Student: The target is a carboxymuconolactone decarboxylase-like domain-containing protein.

Target sequence: MNKVEKFNDYRTRMNEKIMAADNKVIKRFFNLDTNAYQQGALNVKTKEMLGLACSMVLRCDDCVKYHLGKCQECGVTDEEVYEVFAIANLIGGSIVIPHFRRAVEYWEELKIS

Starting antibody Fv: VH: QVQLVESGGGVVQPGRSLRLSCAASGFTFSGYSMHWVRQAPGKGLEWVAVIEHEGGMKYYADSVKGRFTISRDNSKNTLYLQMNSLRAEDTAVYYCARAEGPKGPGFRYLDIWGQGTMVTVSS VL: DIQMTQSPSTLSASVGDRVTITCRASQSIYLRLAWYQQKPGKAPKLLIYKASTLESGVPLRFSGSGSGTEFTLTISSLQPDDFATYYCQQRSYPTTFGQGTKVEIK

In silico complex, binder last:
């Protein structure tokens, strides 16, 4: 499996186990996350780019992978995604750069998926 | 064998509502993202909506936002489309379709299609 | 939104002809393109995904090529079973189809 397939498989399998715990608070938290990214005053494409930027500043690599996948699904271009990367790198400083490198690697893998 | 069967089409007046169903069999329904695609008589294909596996994200075409609702009941292996405030331009055959690849992204290629159900909106 | 423009709209051909259908995207979609075949009164059938990968059971006379904004479906030697309408699809949200190309008997 390529990097994208491995990540999607892992995420799905672990989310199944998390949801199988049948914990009301966990279920509601996951539902809030889903609702936040639905079409609203901002379109889905814009919300996913916001999630990507925030994830990069927080340096959560799996969050970055998830939102890159969503950005690809929403037709985000190279030019657009690099503007998001630039903002996140500016805000977070040089400590973001290793996560930025991994994000670029994953974005290139998404293009050929 | 993998199968999708749509139902609930019919003739309705503008402004009315209709609910379509799609019964799935032969695969683990809850693991697949599901789509509605429509085709007006003599016209091309138009994507309508998708719901991700596990009942996750829902996405709609601009032409149906605010009027149509996609949903699924994984315990019944059934996909739904609630169509409110119907217009003449909603007249079409409505197909349900499966996104290829279990547990994959919602926007993928559509590898299994149902036979379609006809919705006619006229005075 | 990404517009998909197919050409030609209608194509007349004879059995044995090489048929080429083109699809152009309004922005790069990389390899994220599929081709579907639809016969009258039937649901569409997936032929090709990821621009050039044949779906299982699709005859080898079908091939797809292209990347970025320009894509081609080719039928190397048209058979009676191939008279149908062909649609391209880009898979990003909102997913869009080309207007279709009807392949008719000459």
């Amino acid at each position: 499996m390529n990097k994208v397939e491995k990540f999607n498989d892992y995420r799905t399998r672990m989310n199944e186990k998390i949801m199988a715990a049948d914990n009301k608070v966990i279920k509601r938290f996951f539902n809030l996350d889903t609702n936040a990214y639905q079409q609203g005053a901002l379109n889905v494409k814009t919300k996913e780019m916001l999630g990507l930027a925030c994830s990069m500043v927080l340096r959560c690599d799996d969050c970055v992978k998830y939102h890159l996948g969503k950005c690809q699904e929403c037709g985000v271009t190279d030019e657009e995604v690099y503007e998001v990367f630039a903002i996140a790198n500016l805000i977070g400083g040089s400590i973001v750069i290793p996560h930025f490198r991994r994000a670029v690697e994953y974005w290139e893998e998404l293009k050929i998926s | 064998q993998v199968q999708l069967v749509e139902s609930g089409g019919g003739v309705v007046q503008p402004g009315r509502s209709l609910r379509l169903s799609c019964a799935a069999s032969g695969f683990t329904f809850s693991g697949y993202s599901m789509h509605w695609v429509r085709q007006a008589p003599g016209k091309g294909l138009e994507w309508v909506a998708v719901i991700e596996h596990e009942g996750g994200m829902k996405y709609y075409a601009d032409s149906v936002k605010g009027r149509f609702t996609i949903s699924r009941d994984n315990s019944k292996n059934t996909l739904y489309l609630q169509m409110n405030s119907l217009r003449a331009e909603d007249t079409a055959v409505y197909y349900c379709a499966r996104a290829e690849g279990p547990k994959g992204p919602g926007f993928r290629y559509l590898d299994i299609w149902g036979q379609g159900t006809m919705v006619t909106v006229s005075s | 939104d990404i517009q998909m423009t197919q050409s030609p709209s209608t194509l007349s051909a004879s059995v044995g002809d090489r048929v080429t259908i083109t699809c152009r995207a309004s922005q790069s979609i990389y390899l994220r393109l599929a081709w579907y075949q639809q016969k009258p009164g039937k649901a569409p059938k997936l032929l090709i995904y990821k621009a050039s990968t044949l779906e299982s059971g699709v005859p080898l006379r079908f091939s797809g090529s292209g990347s970025g904004t320009e894509f081609t479906l080719t039928i190397s030697s048209l058979q009676p079973d191939d008279f149908a309408t062909y649609y391209c699809q880009q898979r990003s949200y909102p997913t869009t189809f080309g207007q279709g190309t009807k392949v008719e008997i000459k």

Tutor: All structures and binding effects here are computed predictions, not measurements.

Student: Numbering each chain sequentially, with HC or LC marking antibody residues, what does HC E54→Q + HC G55→L do? In CDR-H2, the glutamate grazes target T12 and the glycine has no steady contact.

Tutor: The pair is predicted to strengthen binding greatly, and this mutant becomes the parent. HC Q54 packs against target T12 and N15, hydrogen bonding to N15 and the T12 backbone. HC L55 rests on target F30, and its backbone bonds to T34. An amide can donate hydrogen bonds where a carboxylate cannot, and leucine suits an aromatic neighbour, but the credit is not separated here.

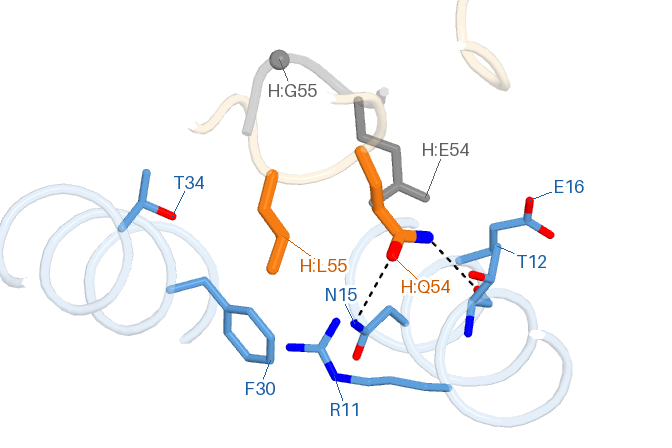
HC E54→Q + HC G55→L near target T12, N15, F30 and T34, with old side chains gray, new ones orange and target residues blue. In every panel, a dashed line is a polar contact in that particular model; the text counts only contacts that most of the models share.

Student: What about HC P105→L? This CDR-H3 proline has no steady partner in the parent.

Tutor: Predicted binding is about the same, so the parent stays. The leucine only brushes target N8 and E73, and HC R108 loses its salt bridge to E73. The extra bulk seems to find little to hold.

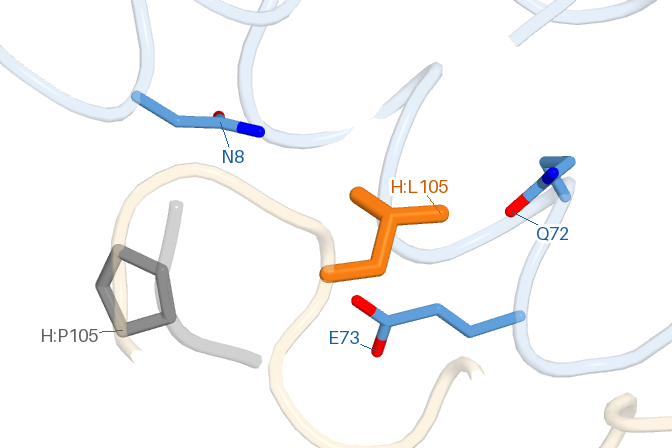
HC P105→L near target N8, Q72 and E73, with the old binder laid onto the new pose.

Student: LC Y93, in CDR-L3, makes a backbone-to-backbone hydrogen bond with target E73. How does LC Y93→R fare?

Tutor: That mutant is less likely to bind, by the model, and is dropped. The arginine keeps the backbone bond and adds a salt bridge to E73, but puts a positive charge near target K70. HC Y59 also loses its hydrogen bond to K70. With opposite charges so close together on the target, attracting one may mean repelling the other.

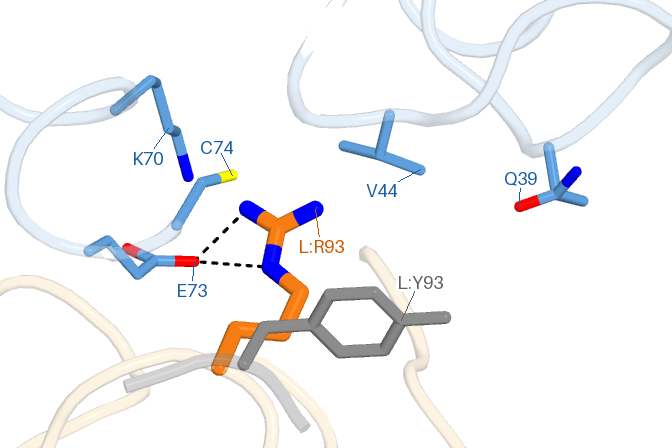
LC Y93→R among target V44, K70, E73 and C74.

Student: And HC G56→D + HC Y59→F, in CDR-H2? The glycine skims target T34, while the tyrosine packs on V44 and hydrogen bonds to K70.

Tutor: Together they are predicted to weaken binding sharply, so neither is kept. HC F59 still meets V44 but lacks the hydroxyl for K70, and HC D56 finds no steady partner. Losing that bond could be costly, as could replacing a flexible glycine in the loop; the pair cannot tell us which.

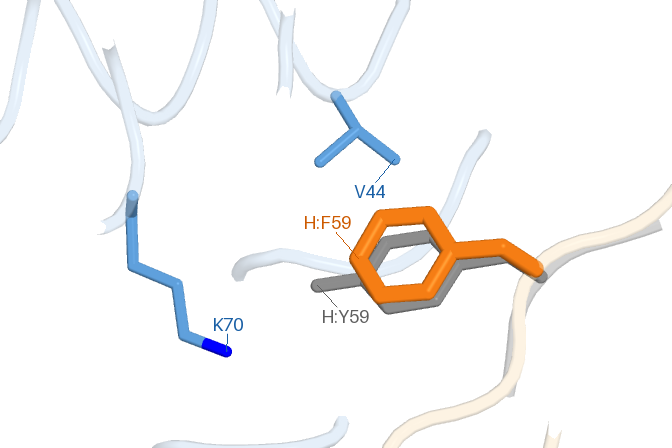
HC Y59→F beside target V44 and K70.

Student: In CDR-L1, LC R32 lies against target Q72. What happens with LC R32→W?

Tutor: By the model, this mutant is far less likely to bind, and the parent stands. It has no reliable placement on the target, so its contacts cannot explain the result. Perhaps a broad, rigid ring fits poorly where a flexible polar chain lay.

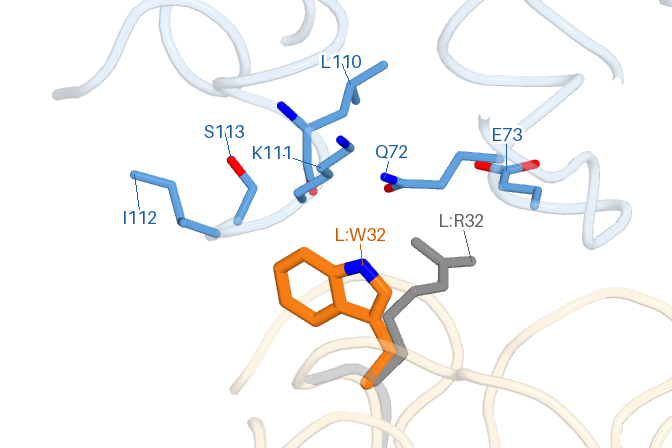
LC R32→W laid onto the parent's pose, near target Q72, E73 and K111 to S113.

Student: What of LC Q27→S + LC K50→F? The CDR-L1 glutamine hydrogen bonds to the backbone of target G75. The CDR-L2 lysine bonds to the backbone of target I112 and packs on S113.

Tutor: A large weakening of binding is predicted, and both are discarded. Again the pose is too uncertain to read. Serine may be too short to reach G75, and phenylalanine has no side-chain donor for I112, but neither can be blamed individually.

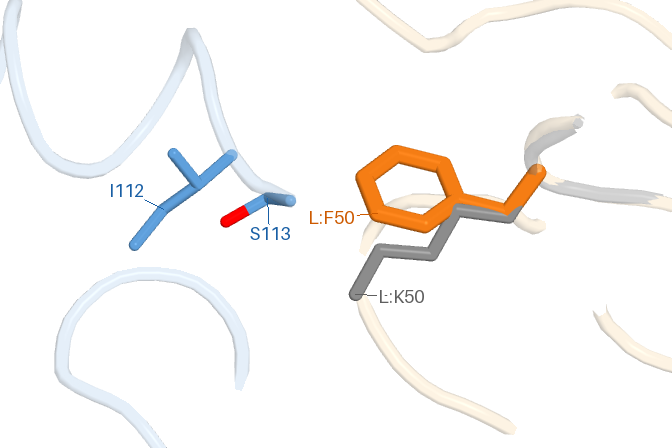
LC K50→F laid onto the parent's pose, beside target I112 and S113.

Student: HC G104, in CDR-H3, makes no lasting contact. What does HC G104→Q do?

Tutor: It is predicted to strengthen binding, giving a new parent. The glutamine packs on target E5 and hydrogen bonds to its backbone and to N8. Its neighbours engage too, HC K103 with target T12 and HC P105 with N8, although CDR-H2 loses contacts with T34 and Q38. The amide probably anchors CDR-H3 on the target's first helix.

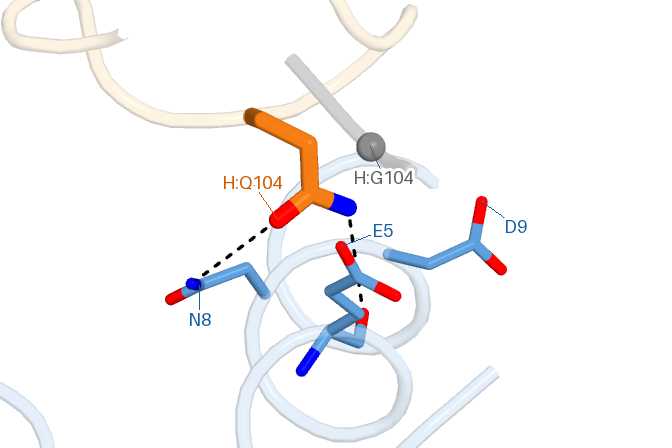
HC G104→Q beside target E5, N8 and D9.

Student: Next door, HC K103 packs on target D9, T12 and R13, and its backbone bonds to T12. What about HC K103→G?

Tutor: The model makes this mutant less likely to bind, so the lysine stays. Glycine only grazes target M1, E5, N8 and D9. HC P102 now packs on N8 and T12, while HC Q104 loses its hold on E5 and N8. The long side chain apparently helps keep the loop in register.

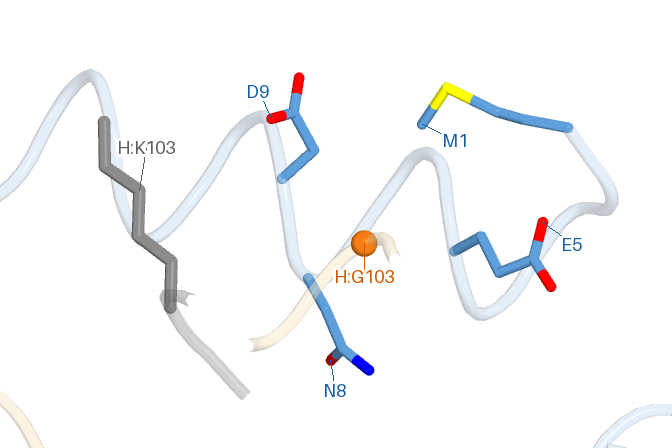
HC K103→G near target M1, E5, N8 and D9, with the old binder laid onto the new pose.

Student: How about LC S92→G? This CDR-L3 serine only lightly touches target Q72, E73 and G75.

Tutor: This one is more likely to bind, by the model, and becomes the parent. The glycine merely brushes E73, so the contacts do not explain the gain. Removing the side chain might ease crowding or let the loop relax.

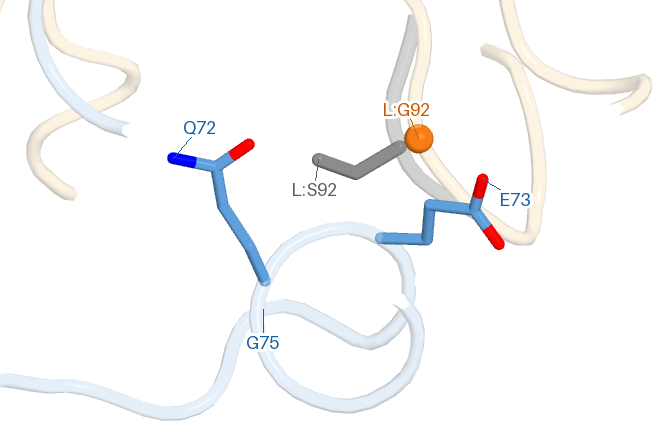
LC S92→G near target Q72, E73 and G75.

Student: What does the reversion HC Q104→G do in this parent? The glutamine still packs on target E5 and bonds to its backbone and to N8.

Tutor: Reverting is predicted to weaken binding, so glutamine is retained. Those contacts vanish, along with a salt bridge from HC R108 to E5. HC K103 gains one to target E16, which evidently does not compensate. The glutamine's predicted benefit thus holds in both backgrounds.

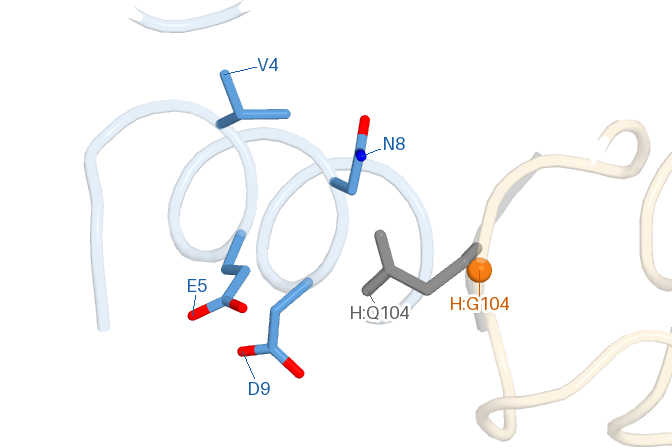
HC Q104→G near target V4, E5, N8 and D9.

Student: LC Y93 now packs on target V44 as well as making its backbone bond to E73. What about LC Y93→D?

Tutor: The mutant is less likely to bind, by the model, and is set aside. Aspartate preserves the backbone bond but loses the V44 packing. Since either charge does worse than tyrosine, the site probably prefers a large uncharged side chain.

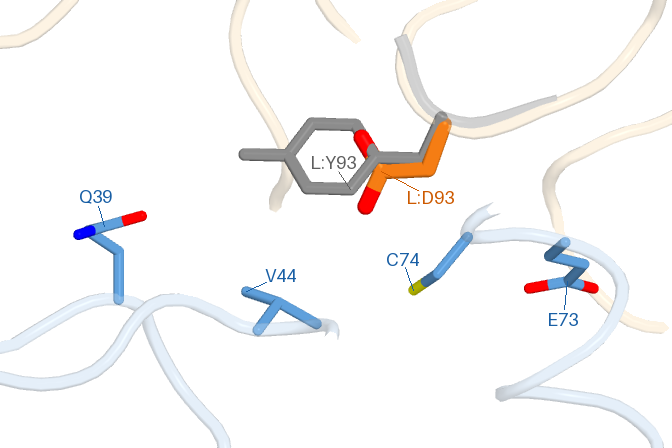
LC Y93→D near target Q39, V44, E73 and C74.

Student: HC L55 sits against target F30. What comes of HC L55→N?

Tutor: Predicted binding hardly changes, and the parent keeps its leucine. Asparagine makes no steady contact, and HC Q54 loses its hydrogen bond to target N15, while HC K103 gains a salt bridge to E16. So the F30 contact looks dispensable. That hints that HC Q54 matters more in the original pair, though simply replacing the glycine could also help.

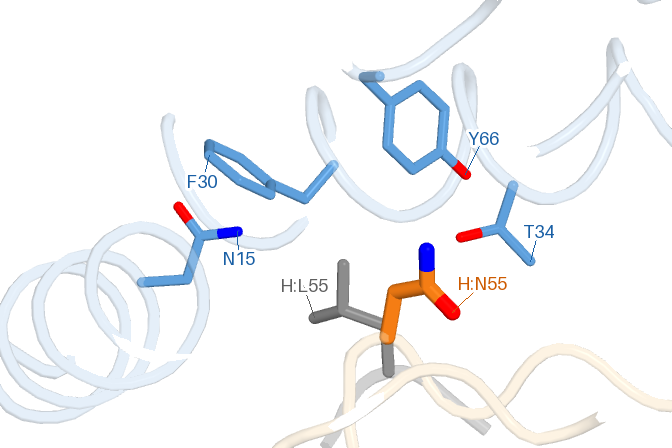
HC L55→N near target N15, F30, T34 and Y66.

Student: And HC P105→I, now that the proline packs on target N8?

Tutor: It is predicted to weaken binding severely, so proline remains. Isoleucine packs on target N8 and Y66, and several contacts appear elsewhere, though HC R108 loses its salt bridge to E5. The contacts do not account for so large a drop. Leucine is tolerated in an earlier parent, so proline is not always essential. Isoleucine's branching near the backbone may strain the loop, or the loop may be less forgiving once HC Q104 anchors it.

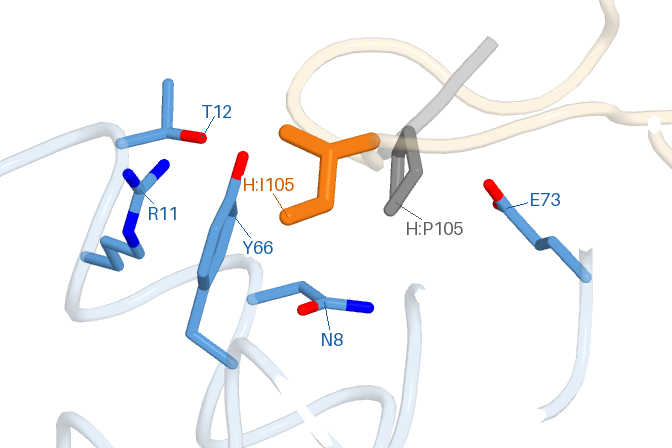
HC P105→I among target N8, R11, T12, Y66 and E73.

Student: What about HC K58→M + HC F107→V? The CDR-H2 lysine just reaches target Q38, and the CDR-H3 phenylalanine packs on E73.

Tutor: By the model, the double mutant is less likely to bind, and it is not carried forward. HC M58 makes a backbone hydrogen bond to Q38, but HC V107 has no steady contact, and both HC Q104 and HC R108 let go of target E5. Losing the ring may unsettle CDR-H3, although neither mutation is seen alone.

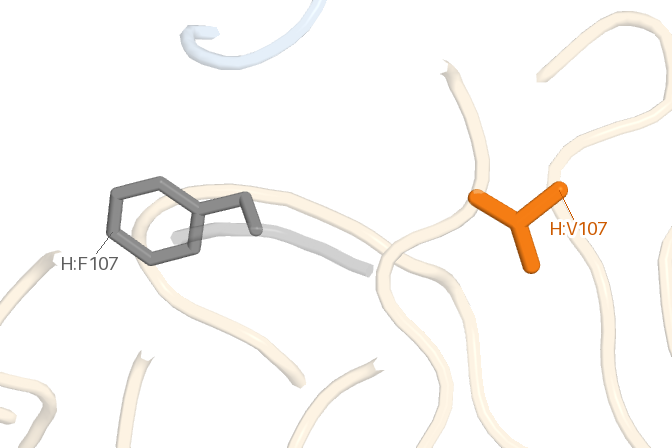
HC F107→V with the old binder laid onto the new pose, and no target residue close enough to be drawn.

Student: Which design is best overall?

Tutor: The one carrying HC E54→Q + HC G55→L + HC G104→Q + LC S92→G. By the model, it is far more likely to bind than the start, and its interface is predicted with confidence.

Final sequence: VH: QVQLVESGGGVVQPGRSLRLSCAASGFTFSGYSMHWVRQAPGKGLEWVAVIEHQLGMKYYADSVKGRFTISRDNSKNTLYLQMNSLRAEDTAVYYCARAEGPKQPGFRYLDIWGQGTMVTVSS VL: DIQMTQSPSTLSASVGDRVTITCRASQSIYLRLAWYQQKPGKAPKLLIYKASTLESGVPLRFSGSGSGTEFTLTISSLQPDDFATYYCQQRGYPTTFGQGTKVEIK

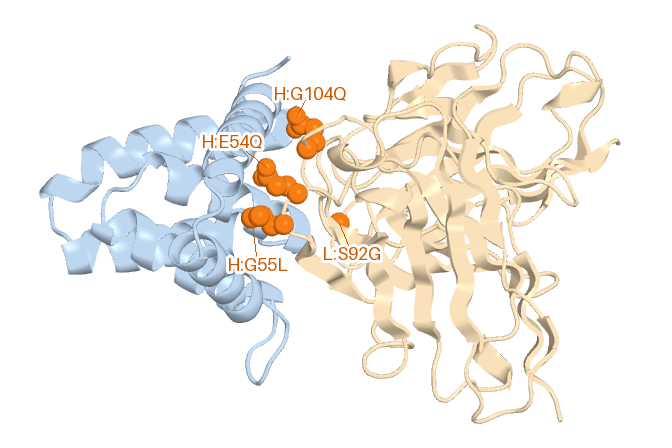
The whole final complex, with the target pale blue, the binder pale orange and side chains that differ from the start as orange spheres.

Student: So what does this target want from a binder?

Tutor: Along target E5 to N15, the predictions favor long polar side chains: glutamine at HC 104 and probably HC 54 for hydrogen bonds, with HC K103 packing alongside. Around target V44, K70 and E73, they favor tyrosine at LC 93 and a neighbouring glycine at LC 92. The HC E52 salt bridge to K70 is also there, though never varied. HC Y59 and HC F107 look worth keeping, on evidence from paired mutations only. LC R32 holds target Q72, while LC Q27 and LC K50, also changed only together, bond to the target's backbone. HC 55 accepts either leucine or asparagine.

The predictions argue against either charge at LC 93, glycine at HC 103 or 104, isoleucine at HC 105, and aromatic replacements for LC R32 and possibly LC K50. A new salt bridge or extra packing is not enough by itself, especially when it displaces contacts already in place.